# Reshaping a nanobody's interface with a CARD18-like protein

The starting design is a 125-residue nanobody whose three CDR loops rest against the helices and C-terminal tail of its target, caspase recruitment domain-containing protein 18-like from Percomorphaceae. All structures and binding outcomes here are computed predictions, untested by experiment.

Starting nanobody: QVQLQESGGGLVQAGGSLRLSCAASGGTSSIRIMGWFRQAPGKEREFVAASNRNGALKYYADSVRGRFTISRDNAKNTVYLEMNSLKPEDTAVYYCAASELYLIKEFIRGEELFWGQGTQVTVSS

Target: MAEATLDKIRRDFVERSSKELINQLLDDLFADRILNEGEKDAILEENKSRVDKARCLLDSVKRKGNEASGKMIEHLQRRDPTLSSQLGL

Here is the predicted structure of the unmutated complex.
């Protein structure tokens, strides 16, 4: 289950994801129509730290369900294979 | 239900090469990881190599790193194992495996995998 996979990687993703990766994932998920522009902007504007942005991004995608969670995982694997390997993906 | 069929095994001289193929059929859109295990006589089945769906992530057992290359052709639902610089220690039945899970640790542990029937690879000295 992709949602459960997001739970398992959550701590390390939040700790290790770069600002650049977070922005790339937000753009990818916006293009997928998983996030709308308001949601993307809220994640960026309402969360001051990189860690809080990463946490909010992952939790928001997980709340949207298994298909959305799977899309995020696949974007993460493509965008940052090094981090993905460290996360056990 | 997912079914896996291996091919390409055989007898080869040490230092030689072989290419294994594994074709998946049935329900293949849910497969996230495909890869290979092997079982030598008198030994437990061991992980060899795995690849995620888009090929960006590839994992190898230390004993084969640098000699074996895994690849996928998603249009054909097929995974390949290119085996170079073969050694007698590589003699085993090679099994294709597939998982609907994302995490490599679960794949390596052999959890909830679909399995092929195996193909014999024999490396003579």
């Amino acid at each position: 289950m992709a949602e459960a996979t997001l739970d398992k990687i959550r701590r390390d993703f939040v700790e290790r994801s770069s600002k650049e990766l977070i922005n790339q994932l937000l753009d990818d998920l916006f293009a997928d129509r998983i996030l709308n522009e308001g949601e993307k902007d809220a994640i960026l504007e309402e969360n001051k730290s990189r860690v809080d942005k990463a946490r909010c991004l992952l939790d928001s995608v997980k709340r949207k369900g298994n298909e959305a969670s799977g899309k995020m995982i696949e974007h993460l694997q493509r965008r940052d294979p090094t981090l993905s390997s460290q996360l056990g993906l | 239900q997912v079914q896996l069929q291996e091919s390409g095994g055989g007898l080869v001289q040490a230092g030689g090469s072989l290419r294994l193929s594994c074709a998946a059929s049935g329900g293949t859109s849910s497969i996230r990881i495909m890869g290979w295990f092997r079982q030598a006589p008198g030994k437990e089945r061991e992980f060899v190599a795995a690849s995620n769906r888009n090929g960006a992530l590839k994992y190898y057992a230390d004993s084969v790193r640098g000699r074996f290359t895994i690849s996928r052709d998603n249009a054909k639902n097929t995974v390949y194992l290119e085996m170079n610089s073969l050694k007698p220690e590589d003699t085993a039945v090679y099994y294709c495996a597939a998982s609907e899970l994302y995490l490599i640790k679960e794949f390596i542990r052999g959890e909830e995998l679909f399995w092929g029937q195996g193909t014999q690879v024999t490396v003579s000295s």

Numbering runs sequentially along each chain, without an antibody scheme. In CDR1, R32 forms a salt bridge with target E74. In CDR2, N52 hydrogen-bonds to target Q77, Y59 hydrogen-bonds to the backbone of target L89, and L57 lies across target Q77, P81, S84, S85 and L89. In CDR3, Y102 rests on target A2 and I73, and L103 on target T5 and K8. I104 shares a backbone hydrogen bond with target G88, while E106 pairs with target K8. Every change is made in the nanobody.

## 1. R32K

What happens when R32, the salt-bridge partner of target E74, becomes lysine?

R32K is predicted to improve binding, and this candidate becomes the current lead. K32 only grazes E74, which gains a hydrogen bond from the binder's Y102. Removing arginine may free the glutamate for that partner.

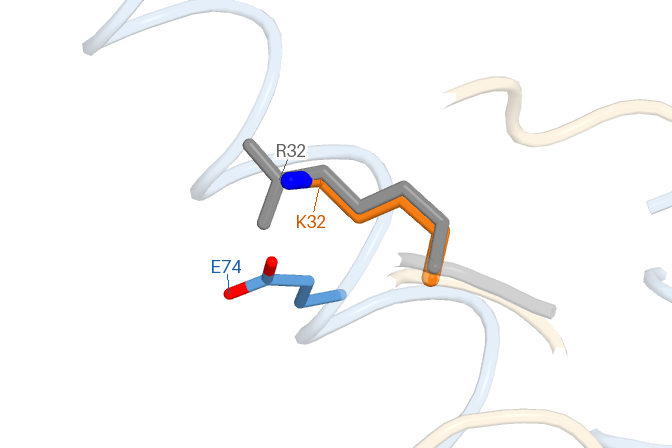
R32K beside target E74, with the old side chain gray, the new one orange and target residues blue. Each close-up shows one of several predicted models, with close polar atoms joined by dashes; the text counts only contacts that most of the models share.

## 2. A56L, Y59F, I104V

A56 touches target P81, while Y59 and I104 hydrogen-bond to the target's tail. How do these three changes fare together?

Predicted binding is about the same, so the lead stands. L56 still meets P81, and V104 keeps the backbone bond, which needs no particular side chain. F59, lacking a hydroxyl, trades its hydrogen bond for contact with target S85 and L89.

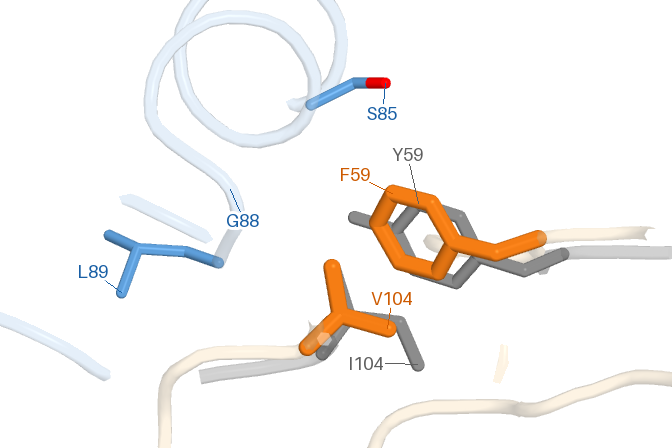
Y59F and I104V with target S85, G88 and L89.

## 3. A56L

What does A56L, facing target P81, do alone?

This candidate is expected to be a stronger binder and takes the lead. Leucine probably covers the nonpolar proline ring more fully. By implication, Y59F, I104V or both offset this benefit in candidate 2.

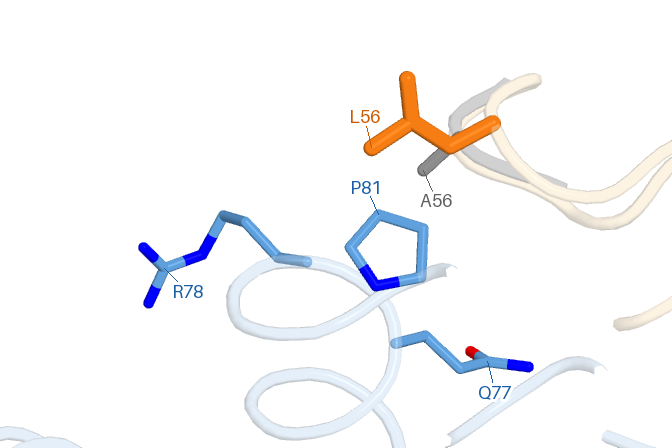
A56L with target Q77, R78 and P81.

## 4. N52F

In the current lead, N52 only brushes target Q77. How does phenylalanine compare?

N52F is predicted to impair binding severely and is dropped. F52 reaches target L89, but the binder's L56 leaves target P81, and Y102 loses target G70 and its hydrogen bond to E74. The bulky ring seems to shift the wider interface.

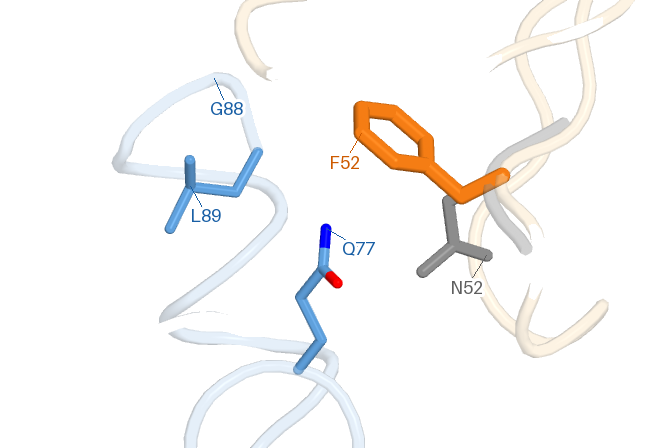
N52F with target Q77, G88 and L89.

## 5. N54Q, L57F, Y59V

N54 skims target Q77 and R78, L57 covers target Q77, P81, S84 and S85, and Y59 now sits loosely by the tail. What follows from changing all three?

The candidate is predicted to bind far more weakly. Q54 meets Q77, F57 moves toward the tail, and V59 has no lasting contact. The binder's L103 gains target G88 and L89 as I104 loses its packing against G88. No single change can be blamed.

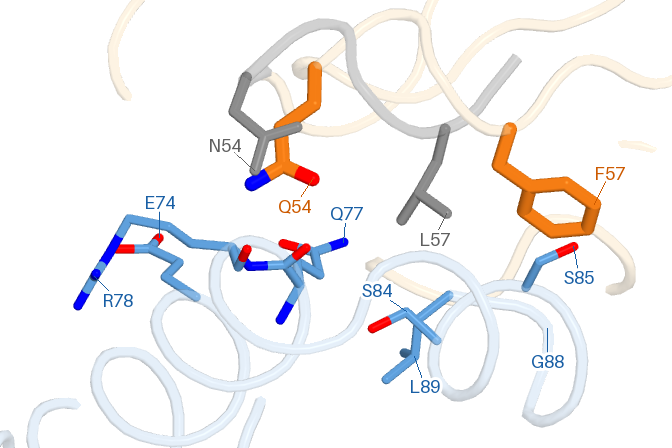
L57F and N54Q with target E74, Q77, R78, S84, S85, G88 and L89.

## 6. L103M

L103 lies against target T5 and K8. What does methionine do here?

Expected binding hardly moves, and leucine stays. M103 touches target T5, I9 and G88, suggesting that a similarly sized nonpolar chain can find equivalent packing.

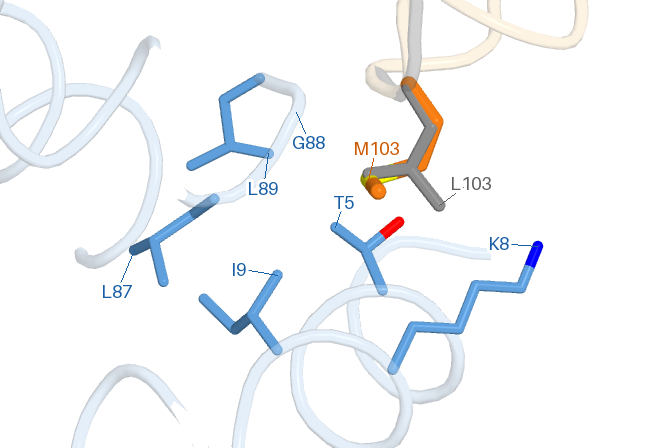
L103M with target T5, K8, I9 and L87 to L89.

## 7. N54Y

What if tyrosine replaces N54, which lightly touches target Q77 and R78?

This is expected to be a much weaker binder. Y54 settles on target E74, where the binder's Y102 loses its packing. L56 and L57 also lose target P81 and Q77, respectively, although L103 gains target L89. The new ring may crowd out more useful contacts.

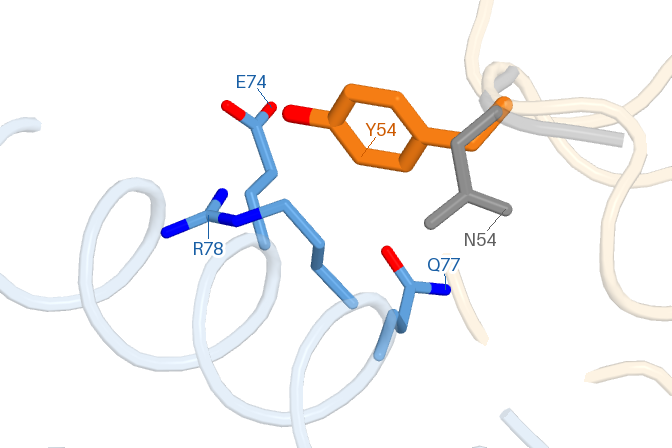
N54Y with target E74, Q77 and R78.

## 8. Y102L

Y102 contacts target A2, G70, I73 and E74, hydrogen-bonding to the last. How does leucine fare in its place?

Y102L is predicted to impair binding greatly, and no reliable bound arrangement emerges. Leucine lacks both the broad ring and the hydroxyl, so hydrophobicity alone appears insufficient.

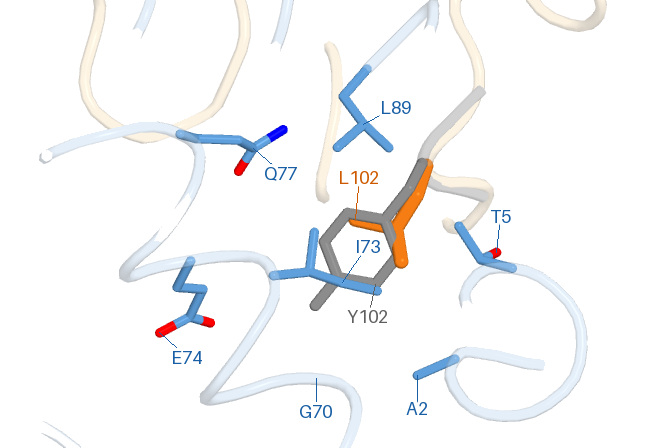
Y102L among target residues including A2, G70, I73 and E74.

## 9. K32R, E106D, E111D

K32 grazes target E74, E106 pairs with target K8, and E111 has no regular target partner. What do three charge-preserving changes bring?

Predicted binding is essentially level, and none is kept. R32 regains its salt bridge while the binder's Y102 loses packing against E74, and the shorter D106 scarcely reaches K8. Gains and losses may cancel.

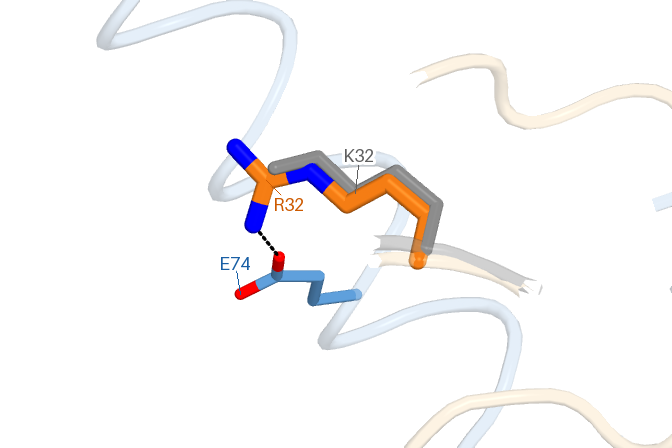
K32R with target E74.

## 10. L57D, L101F, E106Y

L57 covers the patch around target P81, L101 brushes target M1, and E106 pairs with target K8. What is the effect of replacing them together?

The candidate is expected to be a far weaker binder, with no dependable placement on the target. Burying aspartate's charge and removing K8's acidic partner are plausible causes, but neither is isolated.

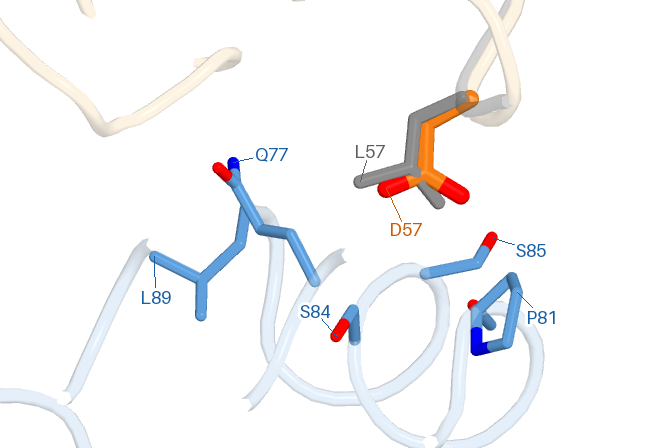
L57D, overlaid on the earlier design's pose, with target Q77, P81, S84, S85 and L89.

## 11. L57M

How does methionine compare with L57 against target Q77, P81, S84 and S85?

The candidate is predicted to bind more weakly. M57 exchanges Q77 for target L89, and the binder's L56 loses P81. The longer, flexible chain may unsettle its neighbor.

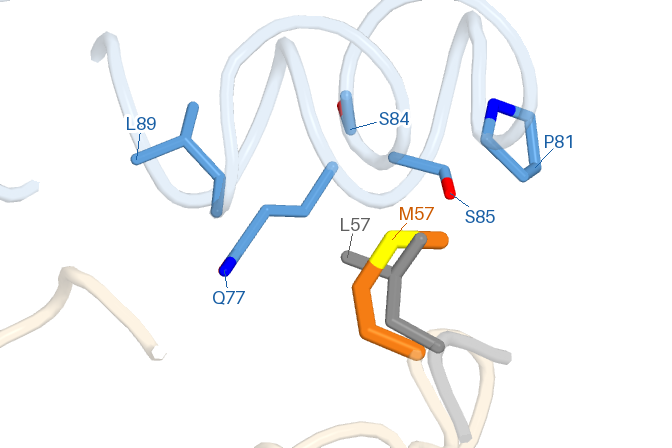
L57M with target Q77, P81, S84, S85 and L89.

## 12. L103E

L103 touches target T5 and the positively charged K8. What happens with glutamate?

L103E is predicted to impair binding sharply, leaving no trustworthy model of the complex. Since methionine is tolerated, this site probably calls for nonpolar packing, and the nearby lysine may not repay the cost of stripping water from a carboxylate.

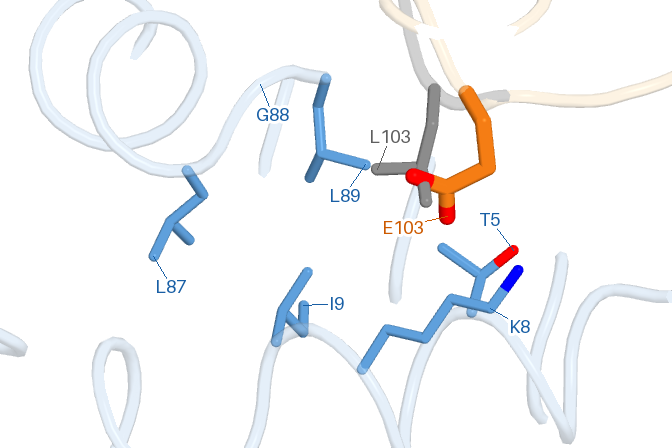
L103E, overlaid on the earlier design's pose, with target T5, K8, I9 and L87 to L89.

## 13. N52R, L56W, L103A

N52 skims target Q77, L56 meets target P81, and L103 rests on target T5 and K8. What comes of enlarging the first two and trimming the third?

This candidate is predicted to bind much more weakly, and its position on the target is uncertain. Crowding in CDR2 or lost packing in CDR3 could be responsible.

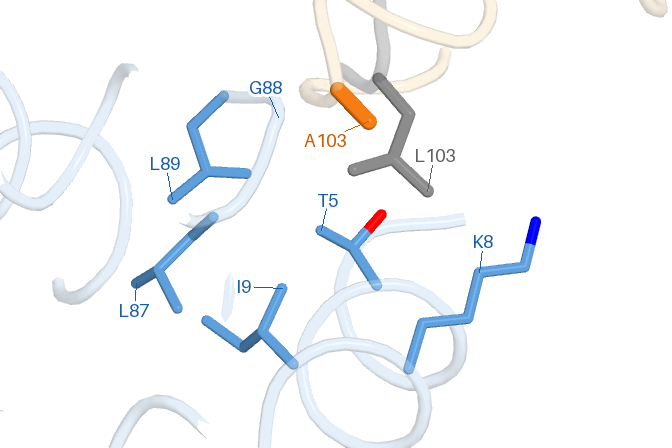
L103A with target T5, K8, I9 and L87 to L89.

## 14. K32T, L57V, L101G

K32 and L101 lightly touch target E74 and M1, while L57 spans the patch around target P81. What if all three shrink?

The combination is predicted to bind more tightly and becomes the current lead. T32 still grazes E74, V57 keeps target P81 and S85, and G101 has no persistent contact. Elsewhere in the binder, N52 packs against and hydrogen-bonds to target Q77, and R53 reaches target E74. Smaller side chains may let CDR2 seat better, though the credit cannot be divided.

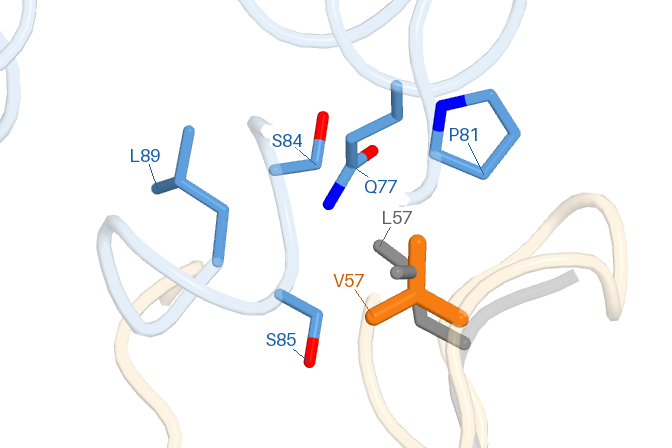
L57V with target Q77, P81, S84, S85 and L89.

## 15. L56A, V57L, K105P

L56 and V57 share target P81, and K105 has no stable target contact. What follows from restoring the original pair and putting proline at 105?

The result is expected to be a weaker binder. A56 makes only glancing contact, L57 covers target Q77, P81 and S84, and P105 meets target G88. The binder's Y59 loses packing against target L89. Giving up L56 plausibly contributes, given candidate 3.

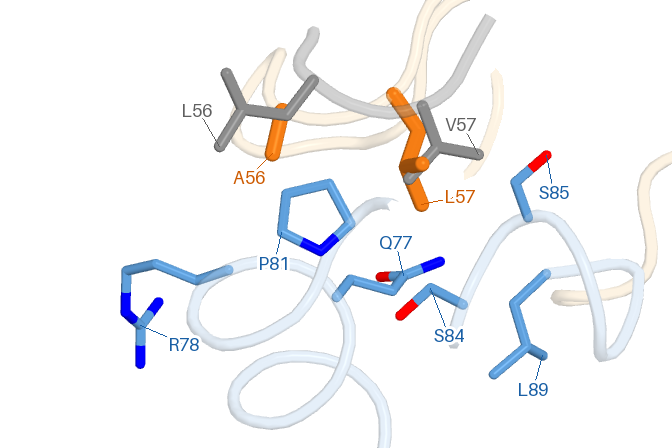
V57L and L56A with target Q77, R78, P81, S84, S85 and L89.

## 16. Y59Q

Y59 now leans on target L89 and hydrogen-bonds to its backbone. How does glutamine, another hydrogen-bond donor, compare?

Y59Q is predicted to impair binding substantially. Q59 holds no consistent contact, probably because it lacks tyrosine's reach and flat packing surface.

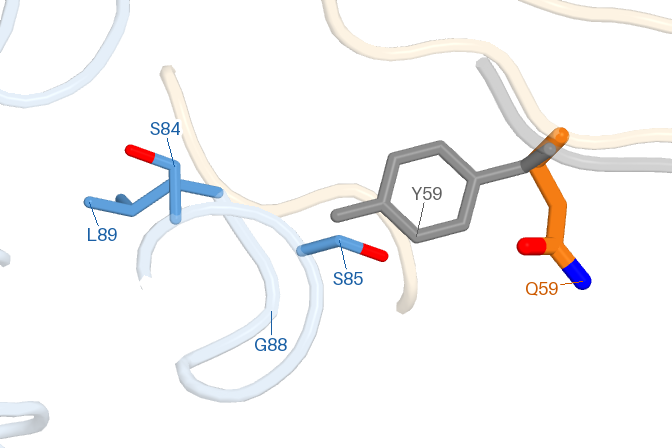
Y59Q with target S84, S85, G88 and L89.

## 17. Y102D

What does aspartate do in place of Y102, which still contacts target A2, G70, I73 and E74?

The candidate is predicted to bind far more weakly, with no convincing bound pose. As with leucine, losing the ring and hydroxyl is the likely cause, and repulsion from E74 may add to it.

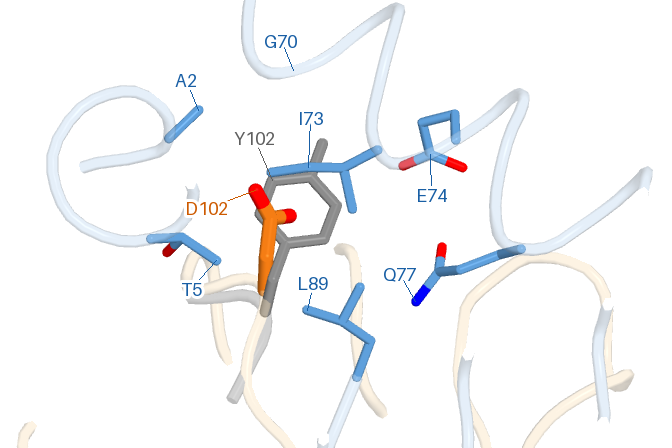
Y102D, overlaid on the earlier design's pose, among target residues including A2, G70, I73 and E74.

## 18. N52Q

N52 nestles against target Q77 and hydrogen-bonds to it. What does one extra methylene do?

N52Q is expected to give a much weaker binder. Q52 keeps the hydrogen bond and adds contact with target L89, so the contacts do not explain the loss. Phenylalanine also reaches L89 and fares badly, which hints at a size limit.

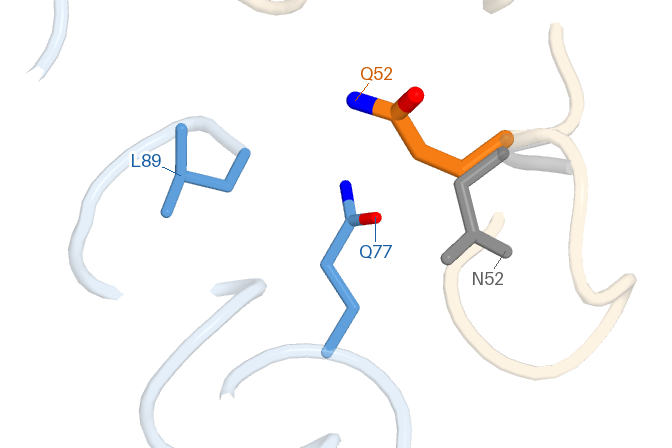
N52Q with target Q77 and L89.

## The resulting design

Candidate 14 is the best overall, carrying R32T, A56L, L57V and L101G relative to the start. It is predicted to bind far more tightly than the starting design, and its interface is modelled with confidence.

Final nanobody: QVQLQESGGGLVQAGGSLRLSCAASGGTSSITIMGWFRQAPGKEREFVAASNRNGLVKYYADSVRGRFTISRDNAKNTVYLEMNSLKPEDTAVYYCAASEGYLIKEFIRGEELFWGQGTQVTVSS

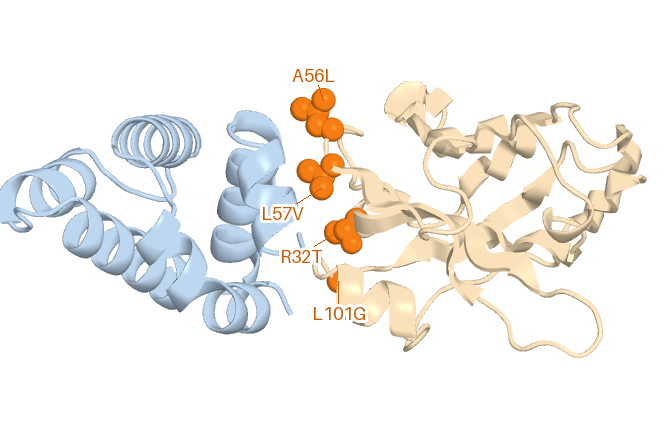
The final complex, with the target pale blue, the binder pale orange and side chains that differ from the start as orange spheres.

## What this target wants from a binder

In CDR3, the predictions favor tyrosine at 102, covering target A2, G70 and I73 and hydrogen-bonding to E74, and leucine or methionine at 103 beside target T5. The best design also retains I104's backbone bond to target G88 and E106's salt bridge to target K8, though neither position is changed alone.

In CDR2, they favor compact asparagine at 52 for target Q77, leucine at 56 on target P81, and tyrosine at 59 against target L89, where phenylalanine may be tolerated. Valine at 57 is favored together with small residues at 32 and 101, in a design where R53 supplies the salt bridge to target E74.

The predictions argue against larger side chains at 52, tyrosine at 54, methionine at 57, losing the ring at 59 or 102, and acidic residues at 102, 103 and possibly 57. A new contact is best judged alongside the neighboring contacts it displaces.